The target was the archaeal cytotoxic translational repressor of a toxin-antitoxin stability system.

Target sequence: MKLEIREGAVEDLKQLDKTIQKQVRDEIRELKHGPLGENTSLLSKQGLEVFRLKLKNNDELDHRVFFNLDGDTVVILGVEHRDNAYTQESIEKIKSRN

Starting binder sequence: QSEAQRERMFRSAFRYMREETARILRETSDPEVLRLGRELYPLLEEGEQDPRLAPFFNEWSDRFVVVLRKFREEMARLQ

In silico complex, binder last:
Amino acid sequence: MKLEIREGAVEDLKQLDKTIQKQVRDEIRELKHGPLGENTSLLSKQGLEVFRLKLKNNDELDHRVFFNLDGDTVVILGVEHRDNAYTQESIEKIKSRN
Amino acid sequence: QSEAQRERMFRSAFRYMREETARILRETSDPEVLRLGRELYPLLEEGEQDPRLAPFFNEWSDRFVVVLRKFREEMARLQ
């Protein structure tokens, strides 16, 4: 699969600590090999329907990557820390990029 | 609208993963990858055929998750 990162998701990544950002980017690249798995689920909330990748490795990495599929392309819509991932603000933000 | 989009999303993902698993099964000689891939393939077929029921809500999705995890672990071991 091809990988596309929305401009807003690039900005989300840039705000992460450098070590965390590298880990998240590595996990995002792995989606090209298979988007479904034990850490992928559907988010269906407030009219938004997208895939969500749960990233948890330690206390510092506890993030969600929102993505969708467009033909043969994985489209990264956003990255949020667990604590902010499902707020109305975050949902509306991801909807605007979808 | 949203249900049809959701089904298309899952169907496309299951199809991609099924096709990739088939390629791996043709190319590998490792007995554990073969065993796990042969178990994984029909689960991916079922998800492709009925994406509404497959990944998130029943005993099938638990089995899928376990088999997929083990398959990926064995693939990583070979690298």
């Amino acid at each position: 699969m091809k990988l596309e990162i929305r401009e807003g998701a690039v900005e989300d990544l840039k705000q992460l600590d450098k070590t965390i950002q590298k880990q998240v980017r590595d996990e995002i690249r792995e989606l090209k090999h298979g988007p479904l798995g034990e850490n992928t689920s559907l988010l269906s909330k407030q009219g938004l329907e997208v895939f969500r990748l749960k990233l948890k490795n330690n206390d510092e990495l506890d993030h969600r990557v929102f993505f969708n599929l467009d033909g043969d392309t994985v489209v990264i819509l956003g990255v949020e820390h667990r604590d902010n991932a499902y707020t109305q603000e975050s949902i509306e933000k991801i909807k605007s990029r979808n | 609208q949203s249900e049809a989009q959701r089904e298309r999303m899952f169907r496309s993902a299951f199809r991609y993963m099924r096709e990739e698993t088939a390629r791996i099964l043709r190319e590998t000689s490792d007995p554990e990858v073969l065993r796990l891939g042969r178990e994984l393939y029909p689960l991916l077929e079922e998800g492709e055929q009925d994406p509404r029921l497959a990944p998130f809500f029943n005993e099938w999705s638990d089995r899928f998750v376990v088999v997929l995890r083990k398959f990926r672990e064995e693939m990583a071991r070979l690298q």

All structures and effects on binding were computed by a predictive model rather than measured.

## Variant 1

P55V+W60Y+R72K greatly improved predicted binding over the starting binder, which could not be placed reliably on the target. In binder helix 3, Y60 lay against target L36, G37 and E38 and hydrogen-bonded to the T40 backbone. Binder K72 only grazed the target, and loop residue V55 made no consistent contact. No substitution was isolated, and all three entered the parent sequence.

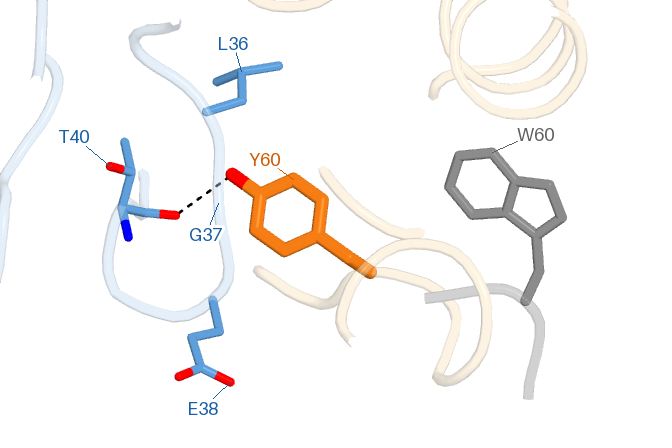
W60Y near target L36, G37, E38 and T40, with the old binder superimposed on the new pose (old side chain gray, new orange, target residues blue). The close-ups each come from a single predicted structure, whose polar contacts are dashed; the description keeps to bonds found in a majority of the models.

## Variant 2

R6G+Y60F reduced predicted binding. In binder helix 1, glycine replaced the R6 salt bridge to target E49 with a backbone hydrogen bond and lost contact with L42. Binder F60, lacking the tyrosine hydroxyl, no longer bonded to target T40 or touched E38. Either change may have contributed.

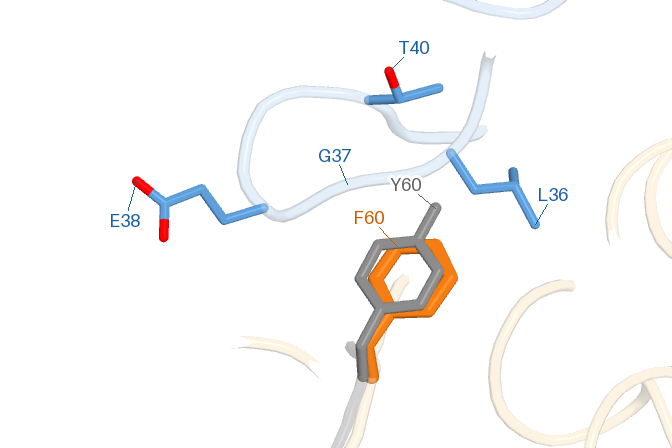
Y60F beside target L36, G37, E38 and T40.

## Variant 3

With R6Y+F10M, predicted binding was greatly reduced, and no reliable complex emerged. Binder R6 had paired with target E49, while F10 had rested against target L36, L42 and F51. Removing both the charge and the ring plausibly loosened helix 1.

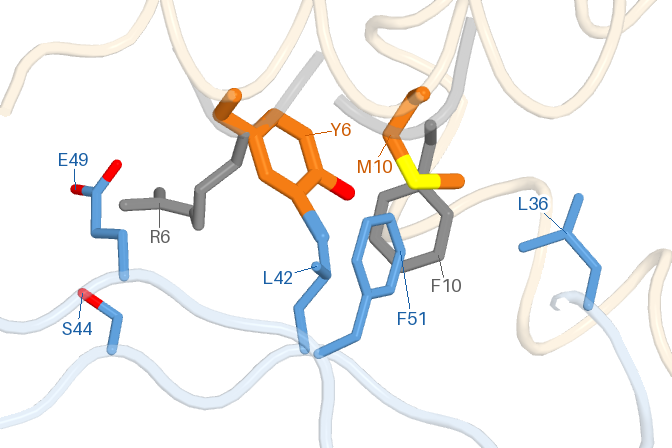
R6Y+F10M with target L36, L42, E49 and F51.

## Variant 4

S2R+M9H sharply reduced predicted binding and left the binder's placement uncertain. Binder S2 had only brushed target E49, whereas M9 had nestled among target L42, E49, V50 and F51. A more polar, less flexible histidine may have suited this largely hydrophobic patch poorly.

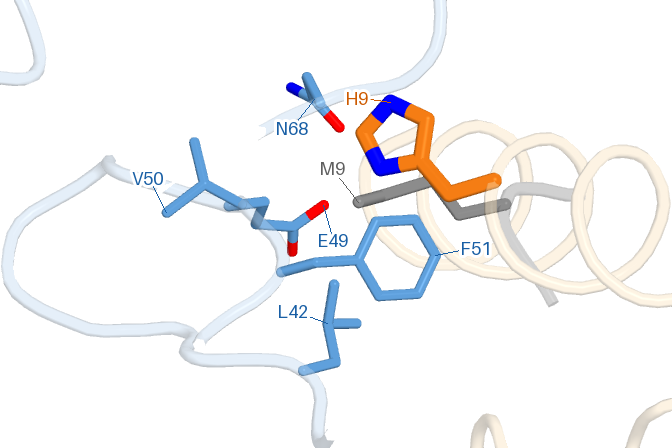
M9H among target L42, E49, V50 and F51.

## Variant 5

Predicted binding was reduced by F10L+Q79G. The smaller binder L10 kept contact with target L42 but lost L36 and F51, a likelier cause than terminal position 79, which engaged the target in neither form. Elsewhere, binder K72 gained hydrogen bonds to the target backbone, while binder N58 and Y60 lost some packing.

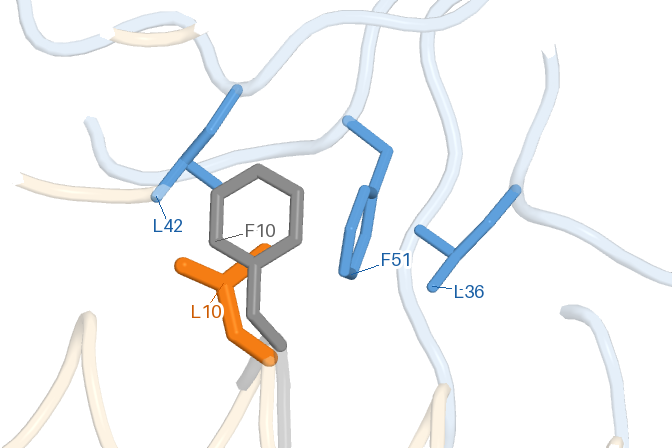
F10L facing target L36, L42 and F51.

## Variant 6

Q5I+V65N reduced predicted binding. Binder position 5 remained marginal to target E49. In helix 3, N65 retained valine's contact with target E38 and added a hydrogen bond to its backbone, but binder N58 lost its packing against target L42. These mixed changes did not clearly explain the result.

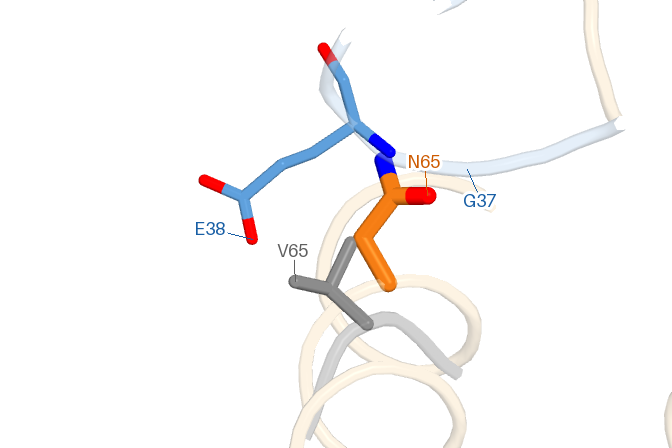
V65N next to target G37 and E38.

## Variant 7

R6K+F10D+Y16I greatly reduced predicted binding, leaving no dependable pose. Lysine preserved the charge that had paired with target E49, but aspartate introduced a charge where F10 had met hydrophobic target residues, and isoleucine replaced a ring that had touched target M1. F10D seemed the harshest change, although it was not tested alone.

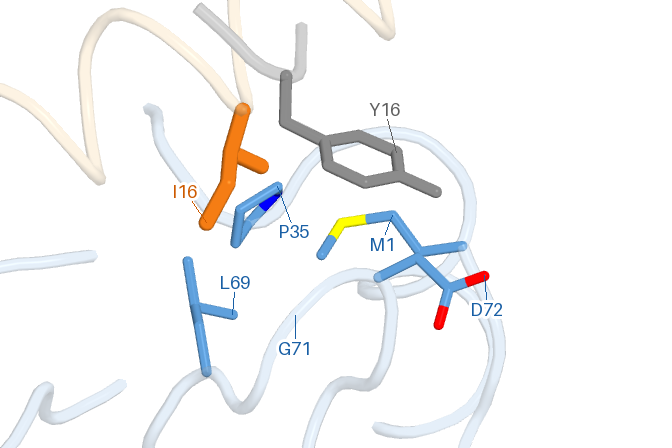
Y16I near target M1, P35 and L69, with the variant superimposed on the parent pose.

## Variant 8

For R6M+L68P, predicted binding was strongly reduced and the complex was poorly defined. Methionine could not reproduce the salt bridge to target E49. Binder L68 had scarcely reached target L36 and G37, so any harm from proline probably came from distorting helix 3.

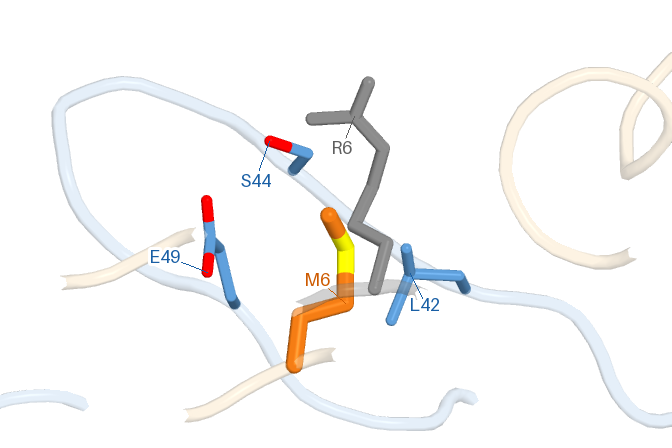
R6M beside target L42, S44 and E49.

## Variant 9

Q5K+N58T greatly reduced predicted binding, and the binder could no longer be positioned with confidence. Binder Q5 had been peripheral, but N58 in helix 3 had contacted target S41 and L42 and hydrogen-bonded to the L42 backbone. The shorter, branched threonine may have been unable to maintain that bond.

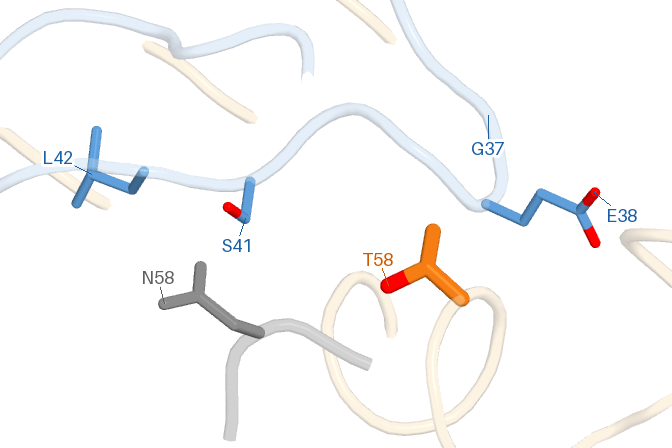
N58T near target S41 and L42, with the variant superimposed on the parent pose.

## Variant 10

Predicted binding was greatly improved by F14A+F71H. Alanine removed a helix 1 contact with target L36, and binder position 71 in helix 3 had no stable contact before or after, suggesting an indirect effect. The binder shifted: its Q1 gained a hydrogen bond to the target E49 backbone, and its M9 and S12 reached target N68 and L69, respectively. Meanwhile, binder R6 and M9 left target L42, and binder F10 left target L36. This variant became the parent sequence.

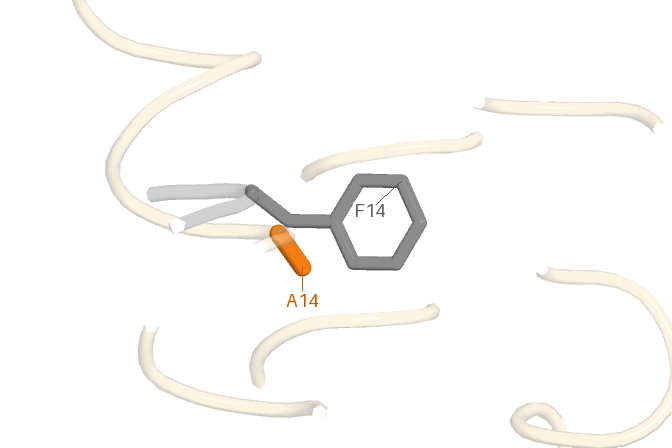
F14A, with the old binder superimposed on the new pose and no target residue close enough to draw.

## Variant 11

A14F+V55P improved predicted binding. Both substitutions restored starting residues, and neither position consistently touched the target before or after, so contacts did not explain the gain. Alanine at position 14 was evidently dispensable, which hinted that F71H had mattered in the preceding variant. Both reversions were kept in the parent sequence.

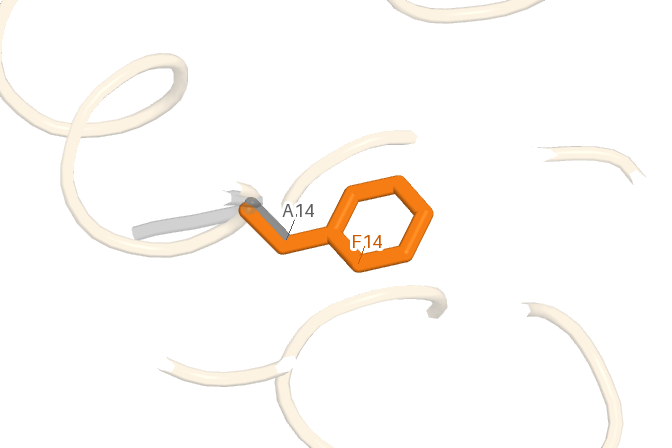
A14F, with no target residue close enough to draw.

## Variant 12

Q5L+F57I+V65T reduced predicted binding. Binder L5 settled against target N98, I57 in helix 3 still met target L42 and F51, and binder T65 and N58 gained hydrogen bonds to the target backbone. The contacts offered no clear explanation, though isoleucine may have filled the hydrophobic site less well than phenylalanine.

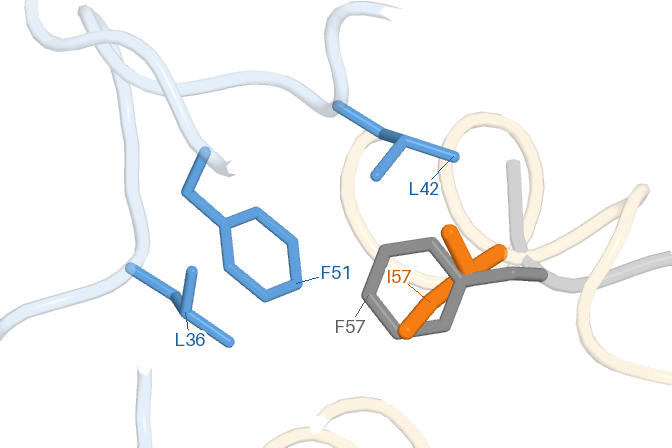
F57I with target L36, L42 and F51.

## Variant 13

A large reduction in predicted binding followed Q1L+Y16M. The binder's first residue exchanged its hydrogen bond and packing with target E49 for contact with N98. Binder M16 retained target M1, P35 and L36 but lost G34, and binder S12 lost target D70. The hold on the target may thus have weakened at both the N-terminus and helix 1.

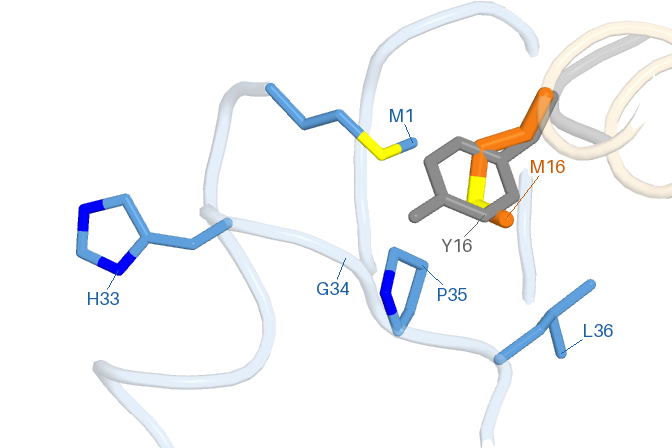
Y16M against target M1, G34, P35 and L36.

## Variant 14

G47A+N58H left predicted binding essentially unchanged, and the parent sequence was retained. Binder position 47 in helix 2 lay outside the interface, and histidine removed only a glancing contact with target L42. Binder N58 appeared to matter little in the shifted pose.

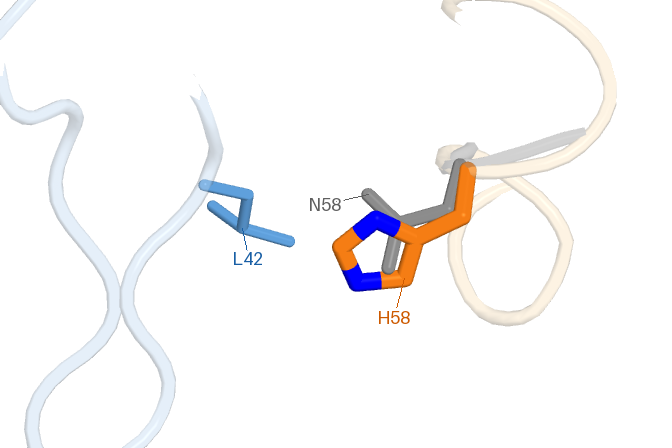
N58H near target L42.

## Variant 15

Q1Y+F57L+L68V greatly reduced predicted binding. Binder Y1 lay against target N98 instead of bonding to E49, while L57 still contacted target L42 and F51. In helix 3, V68 lost leucine's faint contacts and F64 parted from target L36. These losses apparently outweighed renewed bonding between binder N58 and target L42.

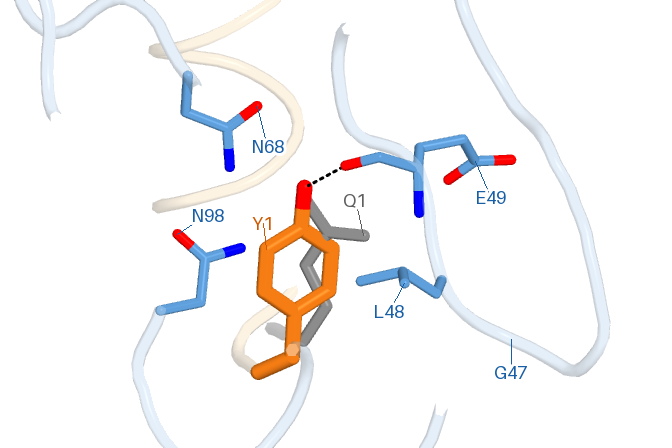
Q1Y with target E49, N68 and N98.

## Variant 16

Predicted binding was reduced with Q1Y+V65R. Here binder Y1 kept the hydrogen bond to the target E49 backbone, although its packing moved to N98. Binder R65 hydrogen-bonded to target G37 and T40 but gave up E38, and binder F64 again lost target L36. The new polar contacts seemingly did not compensate for the lost packing.

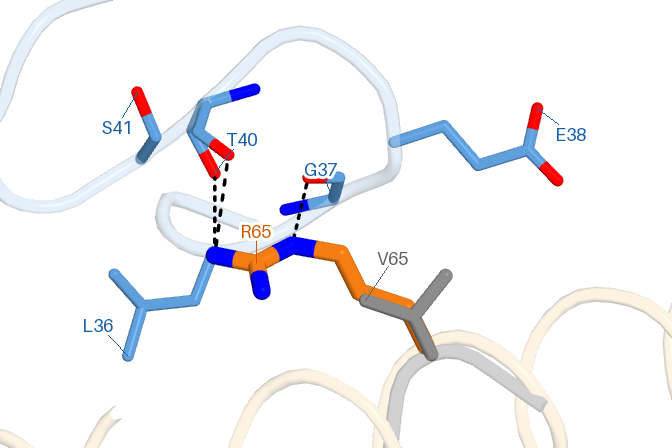
V65R beside target G37, E38 and T40.

## Variant 17

M9S+S12M reduced predicted binding. Binder S9 hydrogen-bonded to target N68 and L69 but lacked methionine's packing across E49, V50 and F51. Binder M12 reached target M1 while losing serine's bond to the target G71 backbone. Binder Q1 and R8 also lost their bonds to target E49 and D70, respectively. The original arrangement of large and small side chains probably fitted this surface better.

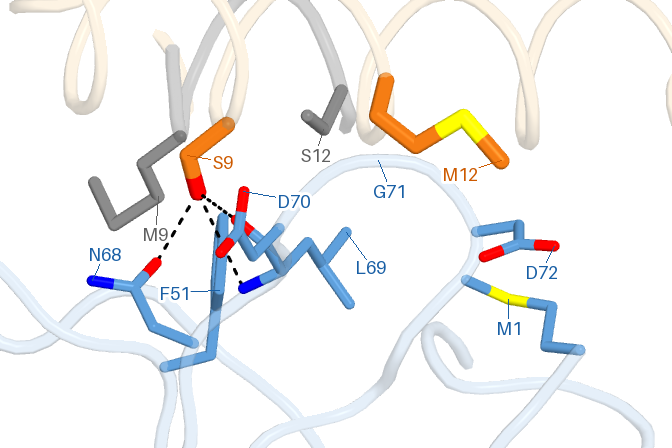
M9S+S12M among target M1, F51, N68, L69, D70 and G71.

## Variant 18

With M9Y+F10M, predicted binding was greatly reduced. Binder Y9 contacted target N68 and D70 but no longer E49, V50 or F51, and M10 retained only target L42. Binder R8 gained packing against target D70, while binder Y16 lost target G34. The bulky tyrosine may not have fitted where flexible methionine had, though F10M could also have contributed.

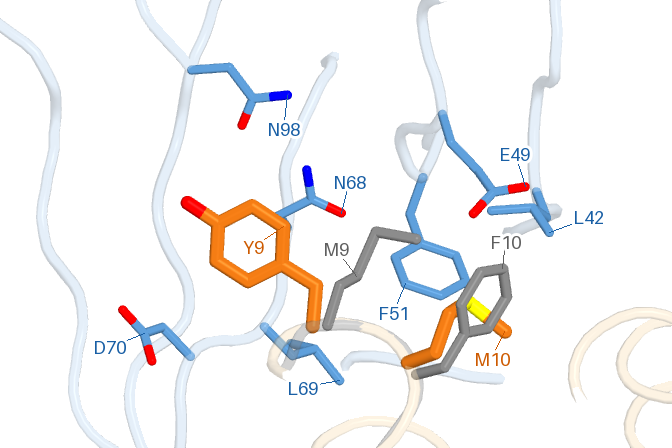
M9Y+F10M with target L42, E49, F51, N68 and D70.

## Final design and target preferences

Variant 11 was the best design overall. It differed from the start by W60Y+F71H+R72K and had greatly improved predicted binding, with a confidently modelled interface.

Final binder sequence: QSEAQRERMFRSAFRYMREETARILRETSDPEVLRLGRELYPLLEEGEQDPRLAPFFNEYSDRFVVVLRKHKEEMARLQ

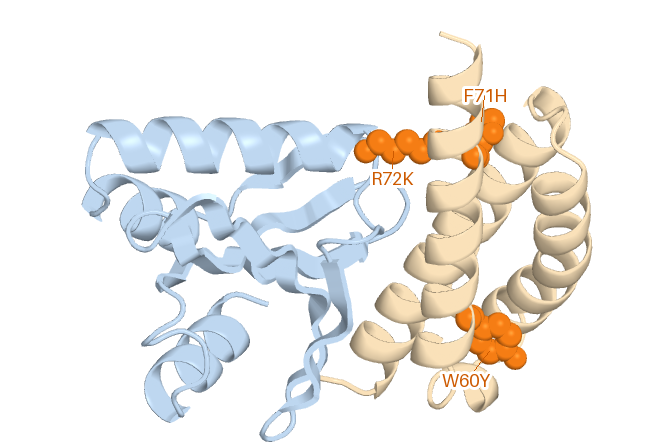
The final complex, with the target pale blue, the binder pale orange and side chains differing from the start as orange spheres.

The predictions favored a hydrophobic face formed by binder helices 1 and 3. Flexible M9, aromatic F10 and F57, and small A13 covered the target strand surface around L42, V50 and F51. Aromatic Y16 and F64, with nonpolar M17 and V65, covered the target loop from G34 to E38. Around this core, positively charged binder R6, R8 and R69 paired with target E49, D70 and E38, respectively, while polar Q1 and S12 bonded to the target backbone at E49 and G71. Binder Y60, H71 and K72 were not among the main final contacts, so their benefit may have been indirect.

The predictions disfavored variants that replaced binder Q1, R6, M9, F10, Y16, F57 or V65, even conservatively, or put proline at position 68 in helix 3. Because substitutions were always combined, these preferences remained inferences. Added hydrogen bonds repeatedly failed to improve predicted binding when they came with changes to the hydrophobic side chains at positions 9, 10, 57 or 65.